Nanobody design against SufE

The target is the cysteine desulfuration protein SufE from Actinomycetes.

Target sequence: MSLPAELAEIVADFKAVDGQDKLQLLLEFSSELPELPSHLEQAAMEPVPECQSPLFLDVDASDRDEVRLYFSAPAEAPTTRGFASILQQGLDGQSADAILAVPDDFYADLGLAALISPLRLRGMSAMLTRIKRRLS

Starting nanobody, numbered sequentially along the chain: QVQLVESGGGLVQAGGSLRLSCGASGTGYIILITGWYRQASGKQRELVASIPILRSPKYADSVKGRFTISRDNAKNTVYLQMNSLKPEDTAVYYCKADALHEGTLYDYWGQGTQVTVSS

Predicted complex (target, then binder):
């Protein structure tokens, strides 16, 4: 099963740059994380404690052909924000089936393992796992 | 802090061209993305074009093929070349920079420059 086109483009962007530039690219994604819409408050969102920084997510699957993803992460946690932004940009608007088909370890293809701690990588993995639970 | 100053706006006839400039000053920041936004009277501010450091520029569909965003690192300046201007391009144009300072993300806005395209 191939990745959704938007997520595949992000993976290709990471593959196109070498080691230290991957961290810079993650920071570019971090600055692109959308603000929450006015109807959604952090208190109503699912925390992701694996992230070691405050991260909250919400999955709107009321239309399973067009899932909406929302994240909240502080400006002081740019790595966590970057992971959330990658998932938001890569998966928002996709069908539930397409999101469920994303490999649990797709983040390994970003090539960040040598640059960030295993604990932070576990946080990104947890975000995807929790999104999939909401869709199952 | 990053300070952004826009210039190059003005009045131009339809079909004409303008080049907007966004000069950035300040120290201790890493600029990640610079973009141009516009706000027409009575409408919401919208993205026109953005230029990240490591990725290709992005454009609003309404300006693709007519506008080009570019960066001159020696002058610390981002440009918006606007060709084939239409009355619908009339707006205040704002420069925005997304930046990292001491591990925290910030965004900065210029004061804006008026572009008026007459028919």
């Amino acid at each position: 099963m191939s990745l959704p086109a938007e997520l595949a483009e992000i993976v290709a962007d990471f593959k196109a740059v070498d080691g230290q530039d991957k961290l810079q690219l993650l920071l570019e994604f971090s600055s692109e994380l959308p603000e929450l819409p006015s109807h959604l408050e952090q208190a109503a969102m699912e925390p992701v404690p694996e992230c070691q920084s405050p991260l909250f997510l919400d999955v709107d699957a009321s239309d399973r052909d067009e899932v909406r993803l929302y994240f909240s992460a502080p400006a002081e946690a740019p790595t966590t924000r970057g992971f959330a932004s990658i998932l938001q940009q890569g998966l928002d608007g996709q069908s539930a089936d397409a999101i469920l088909a994303v490999p649990d370890d797709f983040y390994a293809d970003l090539g960040l393992a040598a640059l960030i701690s295993p604990l932070r990588l576990r946080g990104m993995s947890a975000m995807l796992t929790r999104i999939k639970r909401r869709l199952s | 802090q990053v300070q952004l100053v826009e210039s190059g706006g003005g009045l131009v006839q339809a079909g004409g061209s303008l080049r907007l400039s966004c000069g950035a000053s300040g120290t201790g920041y890493i600029i990640l993305i610079t973009g141009w936004y516009r706000q027409a009277s009575g409408k919401q501010r919208e993205l026109v074009a953005s230029i990240p450091i490591l990725r290709s520029p992005k454009y609003a569909d309404s300006v693709k093929g007519r506008f080009t965003i570019s960066r001159d690192n020696a002058k610390n300046t981002v440009y918006l070349q606007m060709n084939s201007l239409k009355p619908e391009d009339t707006a205040v144009y704002y420069c925005k920079a997304d930046a990292l300072h001491e591990g925290t993300l910030y965004d900065y806005w210029g004061q804006g420059t008026q572009v008026t395209v007459s028919s």

All structures and binding outcomes here come from computation, not measurement.

With Leu32Gly+Ile33His+Pro52Asp installed, the nanobody is predicted to be a far inferior binder. In CDR1, Leu32 rests against target Leu27 and Glu28, and Ile33 against target Glu32, while Pro52 in CDR2 only grazes Glu28. The mutant has no reliable pose. Lost hydrophobic surface and a new acid near Glu28 are both plausible causes.

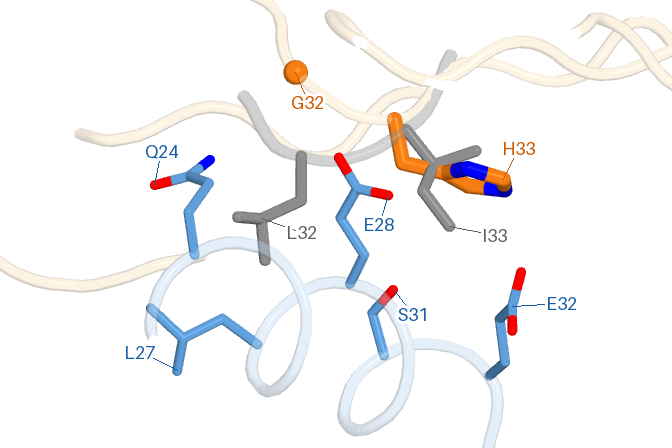
Leu32Gly and Ile33His overlaid on the earlier pose near target Leu27, Glu28 and Glu32, with old side chains gray, new ones orange and target residues blue. The close-ups each come from a single predicted structure, whose polar contacts are dashed; the description keeps to bonds found in a majority of the models.

When Leu32Arg is introduced into the working design, still the starting sequence, predicted binding declines sharply. Arginine might seem a good partner for target Glu28, but no convincing complex forms. The position also faces target Leu27, and probably suits a compact hydrophobic side chain better than a long, charged one.

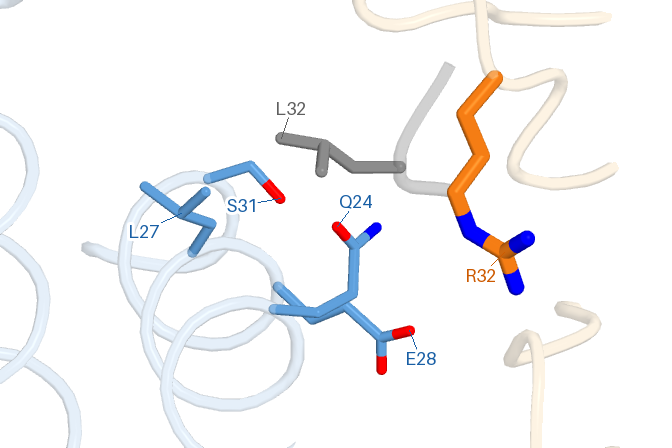
Leu32Arg overlaid on the earlier pose near target Leu27 and Glu28.

Asp98Tyr is classed as reducing predicted affinity. Both the old and new CDR3 side chains lie against target Ser31, so the contacts do not explain the decline. A ring may be too bulky here.

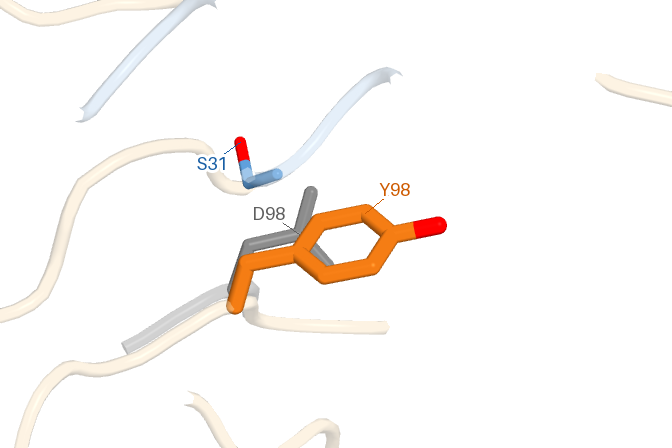
Asp98Tyr beside target Ser31.

Asp107Tyr is likely an improvement in predicted binding. The CDR3 aspartate has no lasting contact with the target, whereas tyrosine lies against target Ser31 and hydrogen-bonds to its backbone and to target Arg81. Binder Asp98 also gains a hydrogen bond to Ser31. The ring seems to provide the reach that aspartate lacks, with a polar tip suited to this surface. This mutant becomes the working design.

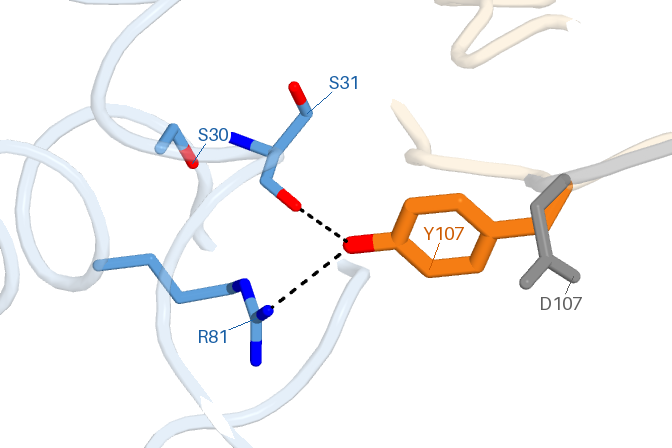
Asp107Tyr with target Ser30, Ser31 and Arg81.

Lys58Asn+Leu100Phe+Gly103Phe leaves predicted binding basically where it was. Asparagine gives up the salt bridge from CDR2 Lys58 to target Glu32. In CDR3, Phe100 meets target Leu27 and Pro78 as leucine does, and Phe103, like glycine, only brushes target Ala75, Glu76 and Pro78. The salt bridge appears dispensable, unless the rings offset its loss. The mutations are not kept.

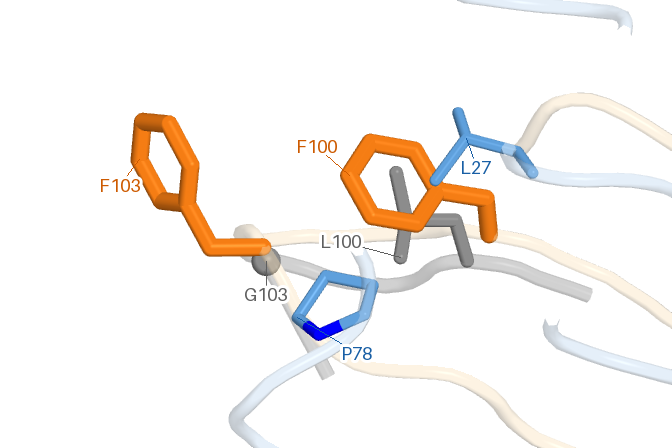
Leu100Phe and Gly103Phe near target Leu27 and Pro78.

With Ile31Asn+Arg55Gln+Thr104Lys in place, binding is expected to be much weaker. No dependable pose remains. Binder Ile31 hardly reaches target Gln24, and Thr104 sits against target Ala75 and Glu76. Arg55 in CDR2 does much more, lying along target Asp13, Leu25 and Phe29 and forming salt bridges with Glu28 and Glu32. Its loss is the obvious suspect, though this mutant cannot isolate it.

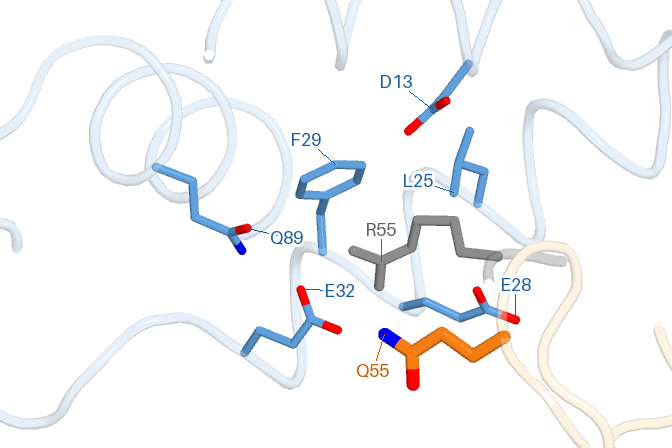
Arg55Gln among target Asp13, Leu25, Glu28, Phe29 and Glu32.

When Leu105Trp is introduced, modelled binding falls steeply. This CDR3 leucine nestles among target Ser30, Ser31, Pro78 and Arg81, and its backbone hydrogen-bonds to that of target Ala75. Tryptophan yields no credible pose, suggesting that the space fits leucine too closely to take a double ring.

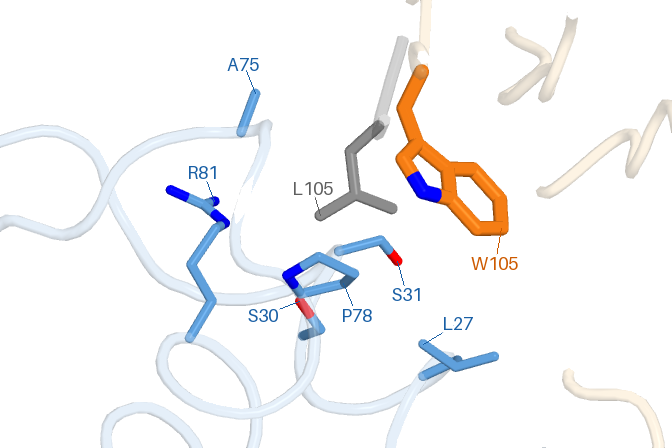
Leu105Trp overlaid on the earlier pose near target Ser30, Ser31, Ala75, Pro78 and Arg81.

Tyr107Leu falls in the affinity-reducing class of predictions. Leucine makes no persistent target contact, losing the packing on target Ser31 and the hydrogen bonds to Ser31 and Arg81. Since aspartate also fails to engage, the position seems to need tyrosine's length and hydroxyl, beyond mere hydrophobicity.

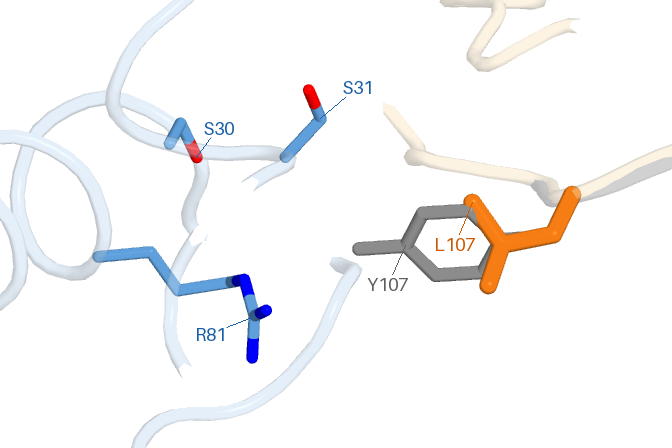
Tyr107Leu with target Ser30, Ser31 and Arg81.

Arg55Trp is likely a major setback for predicted binding. The nanobody no longer settles into a clear pose. Tryptophan could in principle cover target Leu25 and Phe29, but it is rigid and has no charge to offer target Glu28 and Glu32.

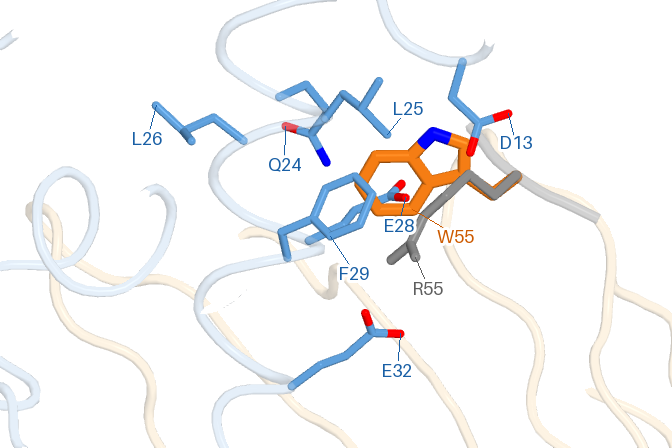
Arg55Trp overlaid on the earlier pose near target Leu25, Glu28, Phe29 and Glu32.

Pro52His+Leu54Tyr+Thr104Ala pushes predicted binding far downward. The mutant lacks a trustworthy pose. In CDR2, Leu54 fits against target Asp21, Gln24, Leu25 and Glu28, with a backbone hydrogen bond to Glu28. Tyrosine may crowd that site, but replacing the proline could also reshape the loop, and alanine offers target Ala75 and Glu76 less surface than threonine. The effects cannot be separated.

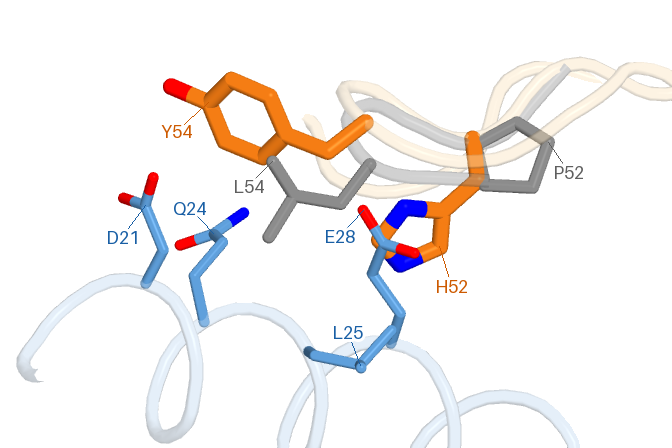
Leu54Tyr and Pro52His overlaid on the earlier pose near target Asp21, Gln24, Leu25 and Glu28.

With Arg55Gln alone, the nanobody is predicted to bind far more poorly. Again no reliable complex emerges, so this mutation is enough to account for the earlier triple mutant containing it. Glutamine is polar but shorter and neutral. Together with the tryptophan result, this points to a need for positive charge that reaches target Glu28 and Glu32.

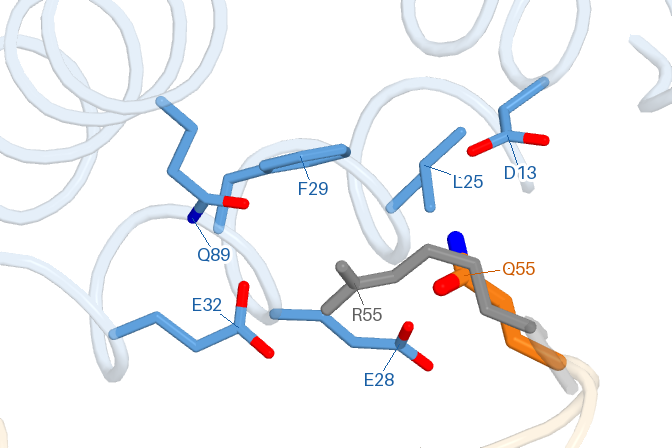
Arg55Gln overlaid on the earlier pose near target Leu25, Glu28, Phe29 and Glu32.

When Ile53Ser is introduced, predicted binding holds steady. This CDR2 residue hydrogen-bonds to target Glu28 through its backbone, which serine does equally well. That probably explains why a much smaller side chain is tolerated. The working design keeps isoleucine.

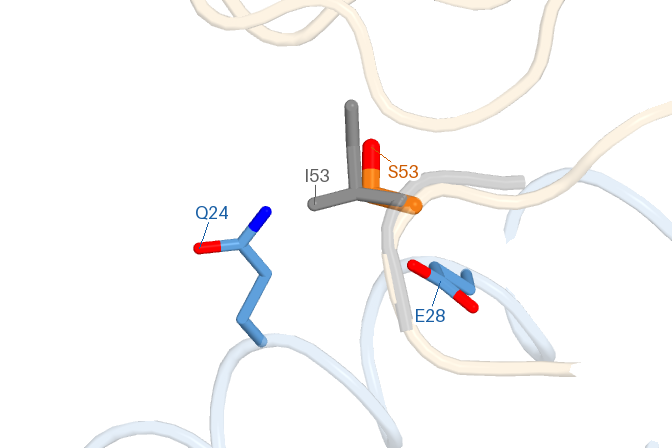
Ile53Ser beside target Gln24 and Glu28.

Leu32Phe+Leu105Lys+Tyr107Arg is classed as strongly reducing predicted affinity. The nanobody shifts on the target. Phe32 keeps target Leu27 but trades Glu28 for Gln20, Leu23 and Gln24. Lys105 only skims target Leu27 and Pro78, without the backbone bond to Ala75, and Arg107 finds no stable partner. Binder Ile30 picks up target Gln20 and Ile53 picks up Asp21 and Gln24, while Leu54 loses those two and Ile33 loses Glu32. The new contacts apparently cannot replace the old. Two positive charges introduced near target Arg81 may contribute.

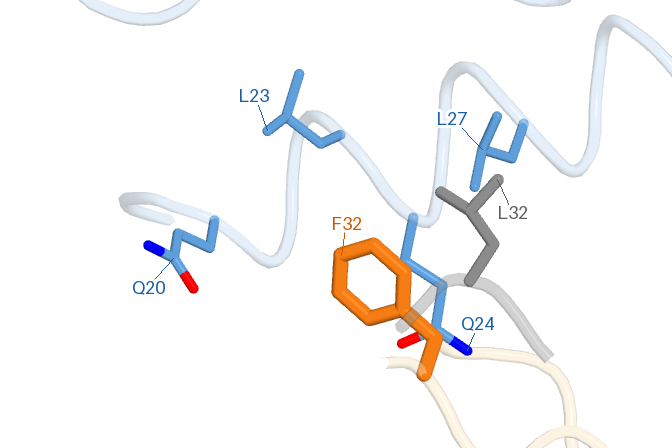
Leu32Phe with target Gln20, Leu23, Gln24 and Leu27, the old binder overlaid on the new pose.

Leu54Ile+Leu100Val+Thr104Ser is likely a wash for predicted binding. Ile54 preserves leucine's contacts, while the smaller Val100 keeps target Leu27 but not Pro78, and Ser104 scarcely meets target Ala75 and Glu76. Binder Ile31 gains a backbone hydrogen bond to target Gln24, and Pro52 and Ile53 gain packing on Glu28 and Gln24 respectively. Meanwhile, binder Leu105 loses target Ser30 and Pro78, and Tyr107 loses its bond to Arg81. Gains in CDR1 and CDR2 may balance a looser CDR3. The working design is unchanged.

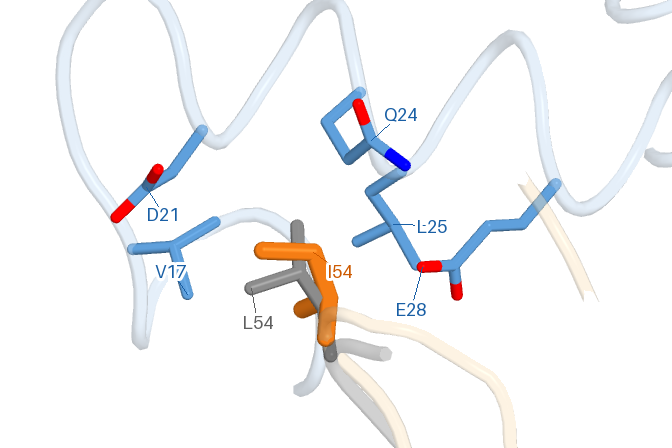
Leu54Ile among target Asp21, Gln24, Leu25 and Glu28.

Leu32Phe+Ile33Leu+Arg55Thr drives predicted binding steeply downward. No well-defined pose is found. The CDR1 mutations stay hydrophobic but alter the shapes facing target Leu27, Glu28 and Glu32, and threonine cannot form arginine's salt bridges. Losing Arg55 is probably sufficient, so little can be concluded about the other two.

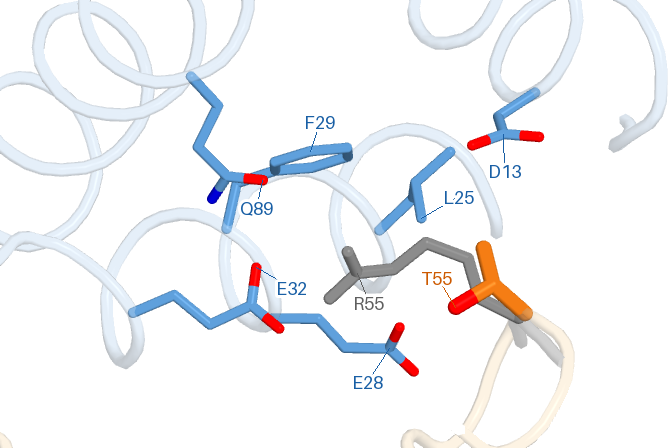
Arg55Thr overlaid on the earlier pose near target Leu25, Glu28, Phe29 and Glu32.

With Leu105Lys installed, the nanobody is expected to be a much poorer binder. It has no dependable pose. Lysine would put a positive charge where leucine packs against target Pro78 and Arg81. As tryptophan also fares badly, the site seems to require both moderate size and nonpolar character.

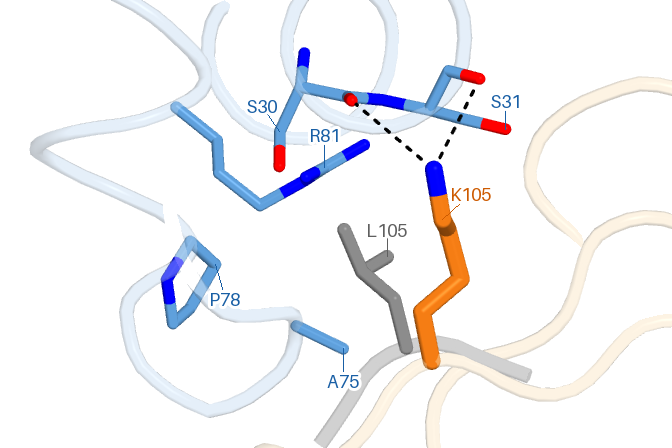
Leu105Lys near target Ser30, Ser31, Ala75, Pro78 and Arg81.

When Ile53Gln+Asp98Asn+Leu100Tyr is introduced, predicted binding improves. Gln53 retains the backbone hydrogen bond to target Glu28, and Asn98 retains the packing and hydrogen bond at target Ser31. Tyr100 touches target Leu27 but not Pro78, and binder Leu105 loses target Arg81. These contacts do not explain the gain. Removing a negative charge near an acidic helix may help, but no single mutation can be credited. All three are kept.

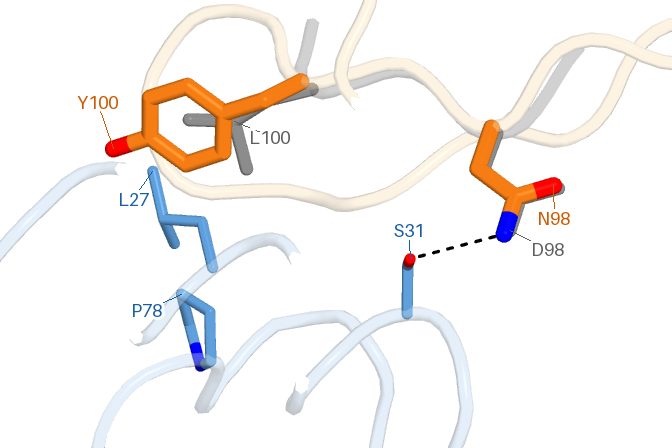
Leu100Tyr and Asp98Asn with target Leu27, Ser31 and Pro78.

The best design overall carries Ile53Gln+Asp98Asn+Leu100Tyr+Asp107Tyr. It has a confidently modelled interface and is predicted to bind better than the starting nanobody.

Final sequence: QVQLVESGGGLVQAGGSLRLSCGASGTGYIILITGWYRQASGKQRELVASIPQLRSPKYADSVKGRFTISRDNAKNTVYLQMNSLKPEDTAVYYCKANAYHEGTLYYYWGQGTQVTVSS

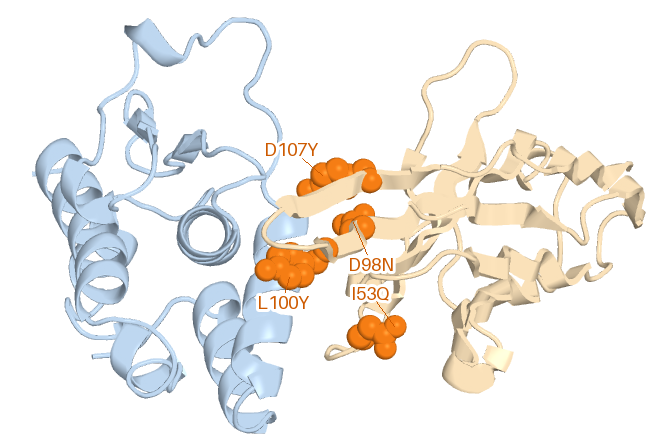
The final complex, with the target pale blue, the binder pale orange and side chains that differ from the start as orange spheres.

Against SufE, the predictions favor a binder that grips the acidic helix around target Glu28 and Glu32 and reaches over to target Ala75 and Pro78. They favor arginine at binder position 55, pairing with both glutamates, and leucine at 105, packed between target Ser30, Ser31 and Pro78. Medium-sized aliphatic side chains suit binder positions 32 and 54. Tyrosine is preferred at 107, where it bonds to the backbone of target Ser31, and a small hydrogen-bonding residue at 98. Positions 53 and 100 accept varied side chains, and the Lys58 salt bridge may be optional. The predictions argue against neutral replacements for Arg55, arginine at 32, tryptophan or lysine at 105, tyrosine at 98, and leucine or aspartate at 107.